Mutating a nanobody against a sigma-70 region 4 domain protein

The target is an RNA polymerase sigma-70 region 4 domain-containing protein from Nitrospirota.

Target sequence: MAEKWYDDLPDDAFLTETDKAYEKAVSTIRDGLNKGLDFDSACAAIEAKNEEMRRHIIDDMLKVLIAEEHFTKNVTLAELAEKLKVSADRLESAKAEMLEDVKNSSIKAFYKSLKPGNA

Starting nanobody, numbered sequentially rather than by an antibody scheme: EVQLVESGGGLVQPGGSLRLSCAASGFILIAYRMSWVRQAPGKGLEWVSYIYGFSGYINYADSVKGRFTISRDNSKNTLYLQMNSLRAEDTASYYCARRSITSGGGLVWGQGTLVTVSS

Folding the sequences together gives this model.
């Protein structure tokens, strides 16, 4: 089997400055949550180039948490709202945006297939 | 299994247009940072454009700004690069790449598609 051309590249190959900022910000948010901070407090410590980028990072992270907890682990949005200390309305709005992005039934089936566990 | 398959490359005249496609399988495209990267003959790799996660935050390299447009079709789980006003220096193999929003590592690449801009 032929070796793939990228096998010898370091894991950080082609990290743009934006990529590095995103990775650092995500790590900061997760560390804060693991220490018991609410979501907004965990996000307060991130660094971003500007407010637009900051909003994108925070929005992405909230939606990633919905994907990881709600869709993958079947945590209800009410339970997730309690855990993160965010309003249920905020999570419902974020979930609605995620579902609007996935409109095709084949995409919905694909999205479902990434969900671990049975239920 | 996670896979990225690029297509749409070919021979085109200067000033022409091409649209590259990157079909993703094994994961939901919008949950990740997606990038286009290129390698000109005899040159190093150069990032071209990226689009981030659910938020859709977009950036471009200065060399392509205003000429190239990154986009995605969630119903087809496919990333696109619309390339307009092509120049000889755009000649390269073009690769799409996936990077996790939430964890380091896990960089995945396609096999690339060749774009040749020549008279």
């Amino acid at each position: 089997m032929a070796e793939k051309w990228y096998d010898d590249l370091p894991d950080d190959a082609f990290l743009t400055e934006t990529d590095k900022a995103y990775e650092k910000a995500v790590s900061t948010i997760r560390d804060g949550l693991n220490k018991g901070l609410d979501f907004d407090s965990a996000c307060a410590a991130i660094e971003a180039k500007n407010e637009e980028m900051r909003r994108h990072i925070i929005d992405d992270m909230l939606k990633v948490l919905i994907a990881e907890e709600h869709f993958t682990k079947n945590v209800t949005l009410a339970e997730l709202a309690e855990k993160l200390k965010v309003s249920a309305d905020r999570l419902e709005s974020a979930k609605a945006e995620m579902l609007e992005d996935v409109k095709n039934s084949s995409i919905k089936a694909f999205y479902k297939s990434l969900k671990p566990g049975n239920a | 299994e996670v896979q990225l398959v690029e297509s749409g490359g070919g021979l085109v005249q200067p000033g022409g247009s091409l649209r590259l496609s990157c079909a993703a399988s094994g994961f939901i495209l919008i949950a990740y940072r997606m990038s286009w990267v290129r390698q000109a003959p005899g040159k190093g790799l150069e990032w071209v454009s990226y689009i981030y996660g659910f938020s859709g935050y977009i950036n471009y390299a200065d060399s392509v700004k205003g000429r190239f447009t990154i986009s995605r079709d969630n119903s087809k789980n496919t990333l696109y690069l619309q390339m307009n006003s092509l120049r000889a220096e755009d000649t390269a193999s073009y690769y799409c790449a996936r990077r996790s929003i939430t964890s380091g590592g896990g960089l995945v690449w396609g096999q690339g598609t060749l774009v040749t801009v020549s008279s």

Every verdict on binding comes from scoring a predicted interface, so neither structures nor outcomes are measured.

What does R33I do to CDR1 of the starting design? The calculation rates the variant about level with the start, which remains the baseline. R33 forms salt bridges with the target's D19 and E23, whereas isoleucine finds no lasting partner. These charge pairs apparently add little net benefit, perhaps because pairing charges means stripping water from them.

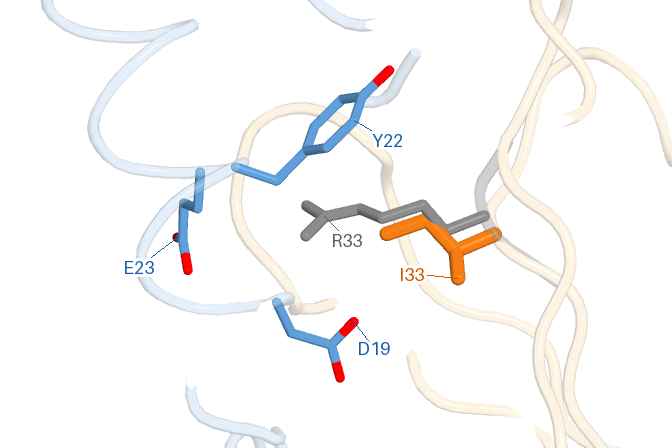
R33I, with the old side chain in gray, the new one in orange and target residues D19, Y22 and E23 in blue. These views use one predicted model apiece and draw its polar contacts as dashes; some don't hold up in repeat predictions, and the text doesn't count them.

How do I28Y in CDR1 and Y52S in CDR2 fare together? The variant is a poorer predicted binder and is dropped. In the baseline, I28 rests against target F110, while Y52 lies along target T18, D19 and Y22 and hydrogen-bonds to D19. The variant cannot be placed reliably, so its contacts are unknown. Either added bulk at 28 or the missing ring at 52 could be responsible.

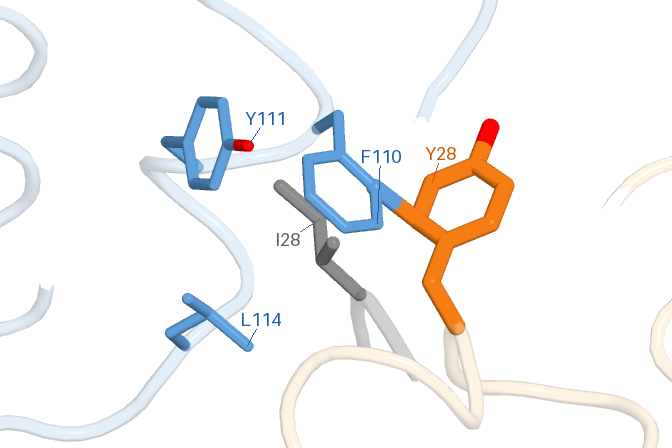
I28Y with target residues F110, Y111 and L114.

What about A31F in CDR1 with G105S in CDR3? This pair is superior by the score and joins the baseline. A31 has no stable partner, but F31 reaches F110, S113 and L114 on a target helix, and the binder's I28 gains target V102 and S105. G105S gives up a faint contact with target D11, and the binder's N74 and I101 also lose contacts. The new hydrophobic packing is the likelier cause, though neither mutation is tested alone.

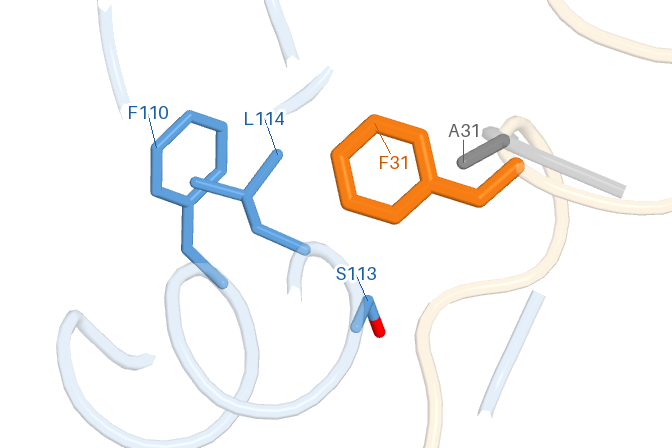
A31F with target residues F110, S113 and L114.

What happens when F31A is combined with S100D in CDR3? The calculation disfavors the variant, so neither mutation is kept. Alanine only grazes target L114, and the binder's I28 loses target V102, S105 and A109. Position 100 has no consistent contact as either serine or aspartate. This fits the idea that F31 helps seat CDR1, although the added negative charge may also cost something.

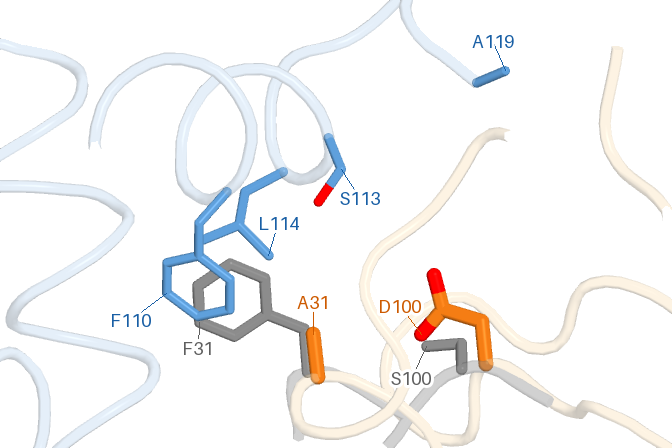
F31A and S100D with target residues F110, S113, L114 and A119.

How does the design respond to R33Y plus Y57W in CDR2? It is far inferior by the score, and the baseline stands. There, R33 pairs with target D19 and E23, and Y57 leans on target E52, M53 and H56. The variant's binding position is too uncertain to read. Since losing the arginine matters little in R33I, the trouble may lie in accommodating one or both new rings.

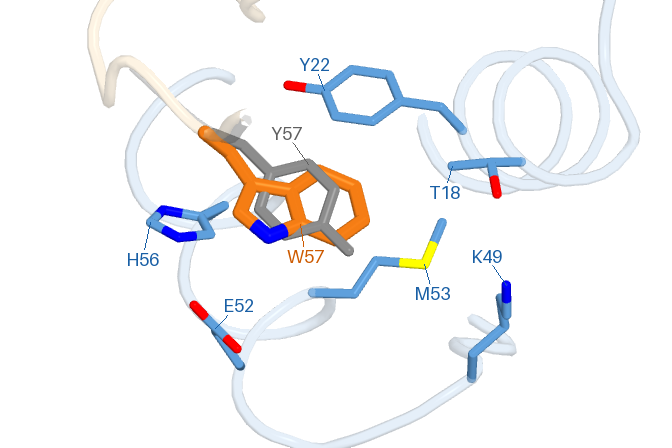
Y57W with target residues T18, Y22, K49, E52, M53 and H56.

What does G106P do in CDR3? It yields a poorer predicted binder and is set aside. Proline meets target D11, where glycine has no steady partner, so the contacts do not explain the decline. Proline may restrict a backbone that needs glycine's freedom.

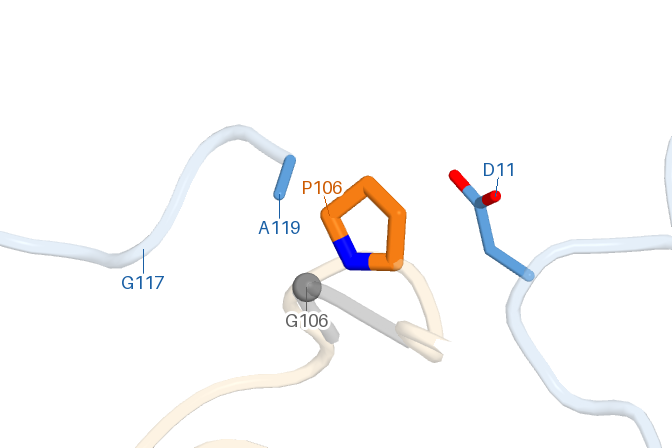
G106P with target residues D11, G117 and A119.

What comes of Y32F, which removes a hydroxyl from CDR1? The calculation favors it, and it enters the baseline. Tyrosine only brushes target S113, whereas phenylalanine settles against N118 in the target's C-terminal tail. The binder's T102 also gains a hydrogen bond to the backbone of target A119. A ring without the polar tip may let this tail lie more snugly against the nanobody.

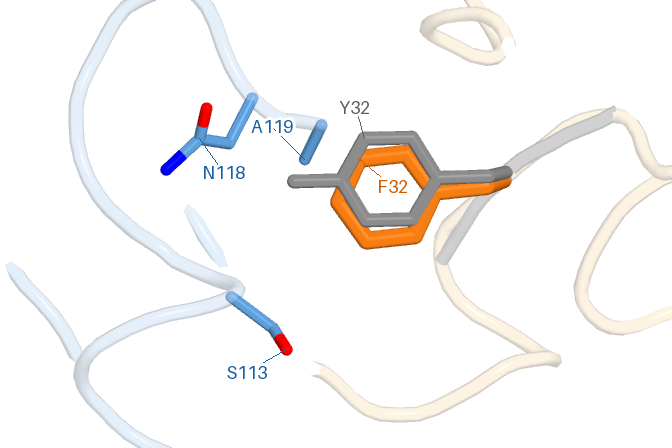
Y32F with target residues S113, N118 and A119.

And I28R, in the same loop? This variant is a much poorer predicted binder, so isoleucine stays. I28 nestles among target V102, S105, A109 and F110, with a backbone hydrogen bond to target S113. Arginine retains only a glancing touch on target S105, and the binder's Y52 loses its bond to the backbone of target D19. A long, charged side chain probably suits this largely nonpolar patch badly.

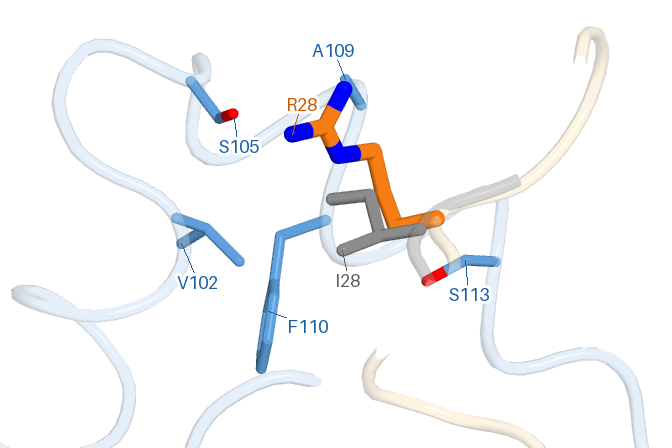
I28R with target residues V102, S105, A109, F110 and S113.

How does Y50T in CDR2 compare? It is far superior by the score and is carried forward. Y50 touches and hydrogen-bonds to target T18. Threonine makes no lasting contact, but the binder's N59 now bonds to T18 instead. Removing the ring may relieve crowding, although this exchange of partners hardly explains so large a gain.

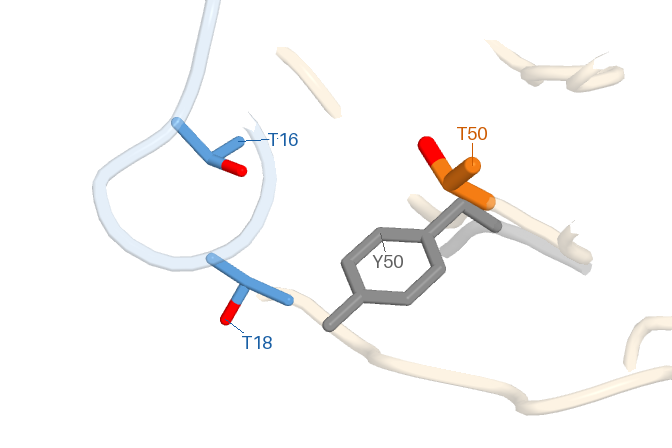
Y50T with target residues T16 and T18.

What follows from G53Y, also in CDR2? The variant is disfavored by the calculation and discarded. Glycine scarcely reaches target D60, while tyrosine presses against both D60 and Y22. Meanwhile, in CDR3, I101 loses target D60 and T102 loses target V26 and V64. The ring seems to win its contacts by displacing the neighboring loop.

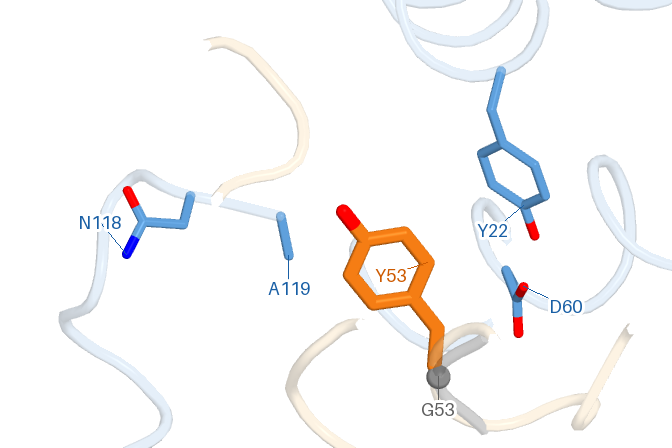
G53Y with target residues Y22, D60, N118 and A119.

What if F32Y and G106P come together? The result is inferior by the score, leaving the baseline unchanged. Y32 keeps target N118 but loses the contact F32 now has with target S113, and P106 only skims target D11. The binder's Y52 and I101 also lose packing against target D19 and D60, respectively. The outcome agrees with the separate comparisons at 32 and 106, so both mutations may contribute.

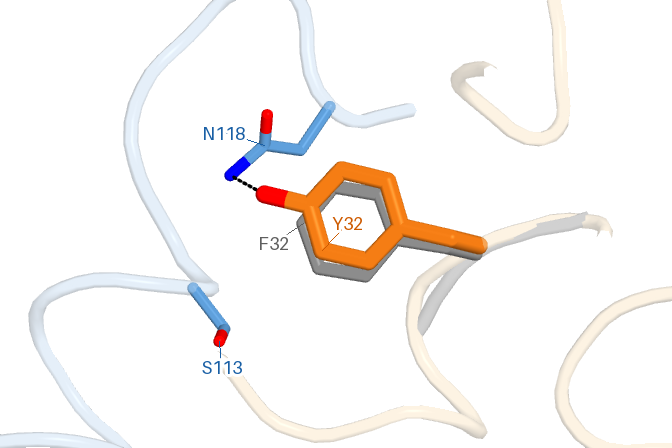
F32Y with target residues S113 and N118.

What is the effect of G26Q in CDR1? The score is essentially unchanged, and the baseline keeps glycine. G26 lies just within reach of target A109 and K112, and glutamine forms a hydrogen bond to K112. A bond between flexible polar side chains may do little more than replace their bonds to water.

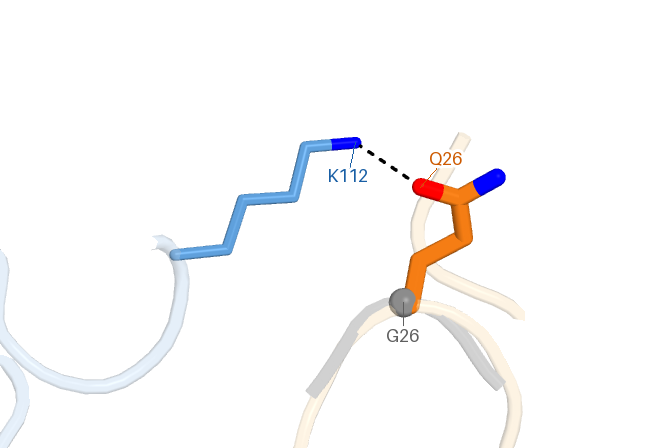
G26Q with target residue K112.

How do the CDR1 mutations F32D and S35Y perform as a pair? They make a poorer predicted binder and are not adopted. D32 gives up target S113 and N118. Y35, unlike serine, reaches target F14 and D19 and hydrogen-bonds to the latter. Losing the ring at 32 may outweigh these additions, but the effect of S35Y alone is unknown.

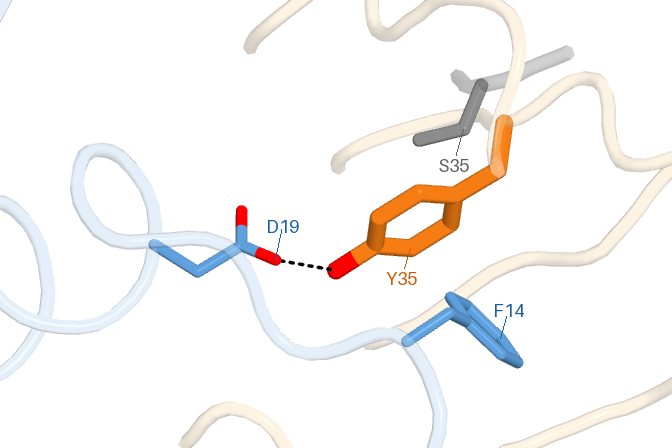
S35Y with target residues F14 and D19.

What about F32N by itself? The calculation disfavors it, and F32 remains. Asparagine loses target S113 and has only marginal contact with N118. The binder's I28 trades target S105 for S113, and its F54 loses target V64. A small polar amide seems unable to replace the ring's broad nonpolar face.

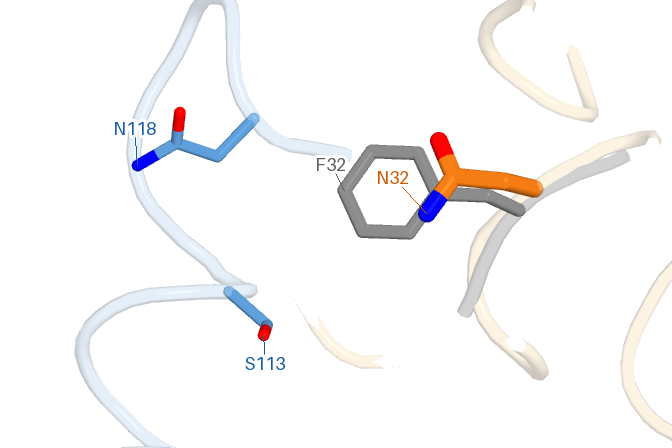
F32N with target residues S113 and N118.

Where does F32Q, with a longer amide, stand? It is far inferior to the baseline by the score and is dropped. Glutamine merely grazes target S113 and loses N118, and the binder's F54 again parts from target V64. This supports a preference for a nonpolar ring at 32, though the contacts do not show why the penalty is larger than with asparagine.

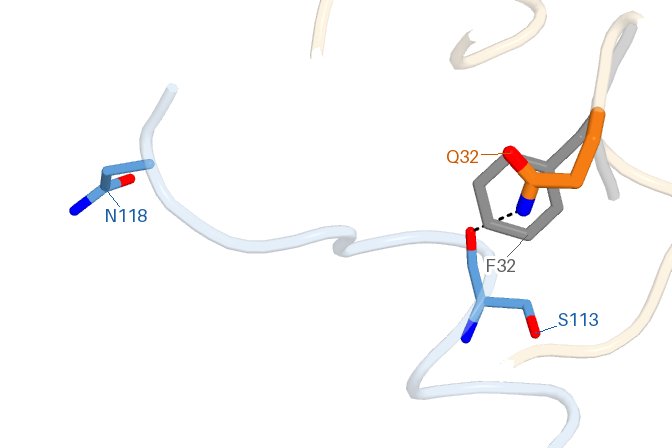
F32Q with target residues S113 and N118.

What does G53E bring to CDR2? The variant is a poorer predicted binder, so glycine is retained. Like glycine, glutamate makes only slight contact with target D60. The binder's F54 now touches D60 but loses its backbone hydrogen bond to it, and I101 in CDR3 loses D60 altogether. Charge repulsion may contribute, but neutral tyrosine also dislodges I101, which suggests a shortage of room.

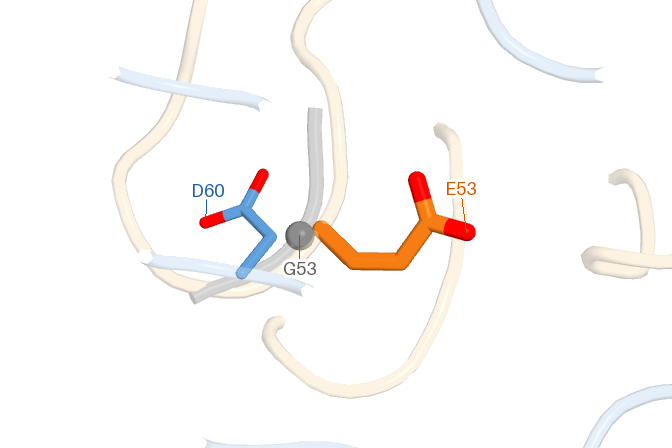
G53E with target residue D60.

The best design overall carries A31F, Y32F, Y50T and G105S. It is a far better predicted binder than the start, and its interface is modelled with confidence.

Final sequence: EVQLVESGGGLVQPGGSLRLSCAASGFILIFFRMSWVRQAPGKGLEWVSTIYGFSGYINYADSVKGRFTISRDNSKNTLYLQMNSLRAEDTASYYCARRSITSGSGLVWGQGTLVTVSS

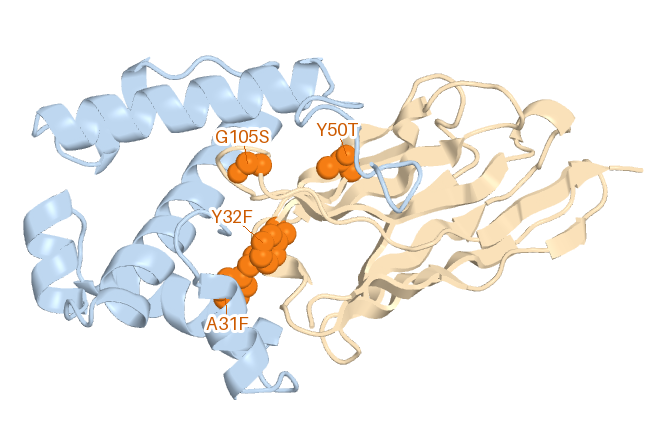
The whole final complex, with the target in pale blue, the binder in pale orange and side chains that differ from the start as orange spheres.

What does this target want from a binder? The predictions favor a nonpolar CDR1 face against the target's C-terminal helix and tail. That means isoleucine at 28 for target V102, A109 and F110, phenylalanine at 32 for target S113 and N118, and probably phenylalanine at 31 for target F110 and L114. In CDR2 they favor small residues at 50 and 53: threonine in place of tyrosine at 50, with N59 bonding to target T18, and glycine at 53 beside target D60.

The modelled interface also rests on the binder's aromatic Y52, F54 and Y57 against target helices, on I101 and T102 in CDR3, and on framework residues V37, L45, Y95 and W109 around target W5 and F14. None of these is mutated alone, so their individual worth is uncertain.

The predictions argue against arginine at 28, polar replacements at 32, bulky or acidic side chains at 53 and proline at 106. They are largely indifferent to the salt bridges at 33 and an added hydrogen bond at 26, and they tend to disfavor new contacts that come at the expense of a neighbor's packing.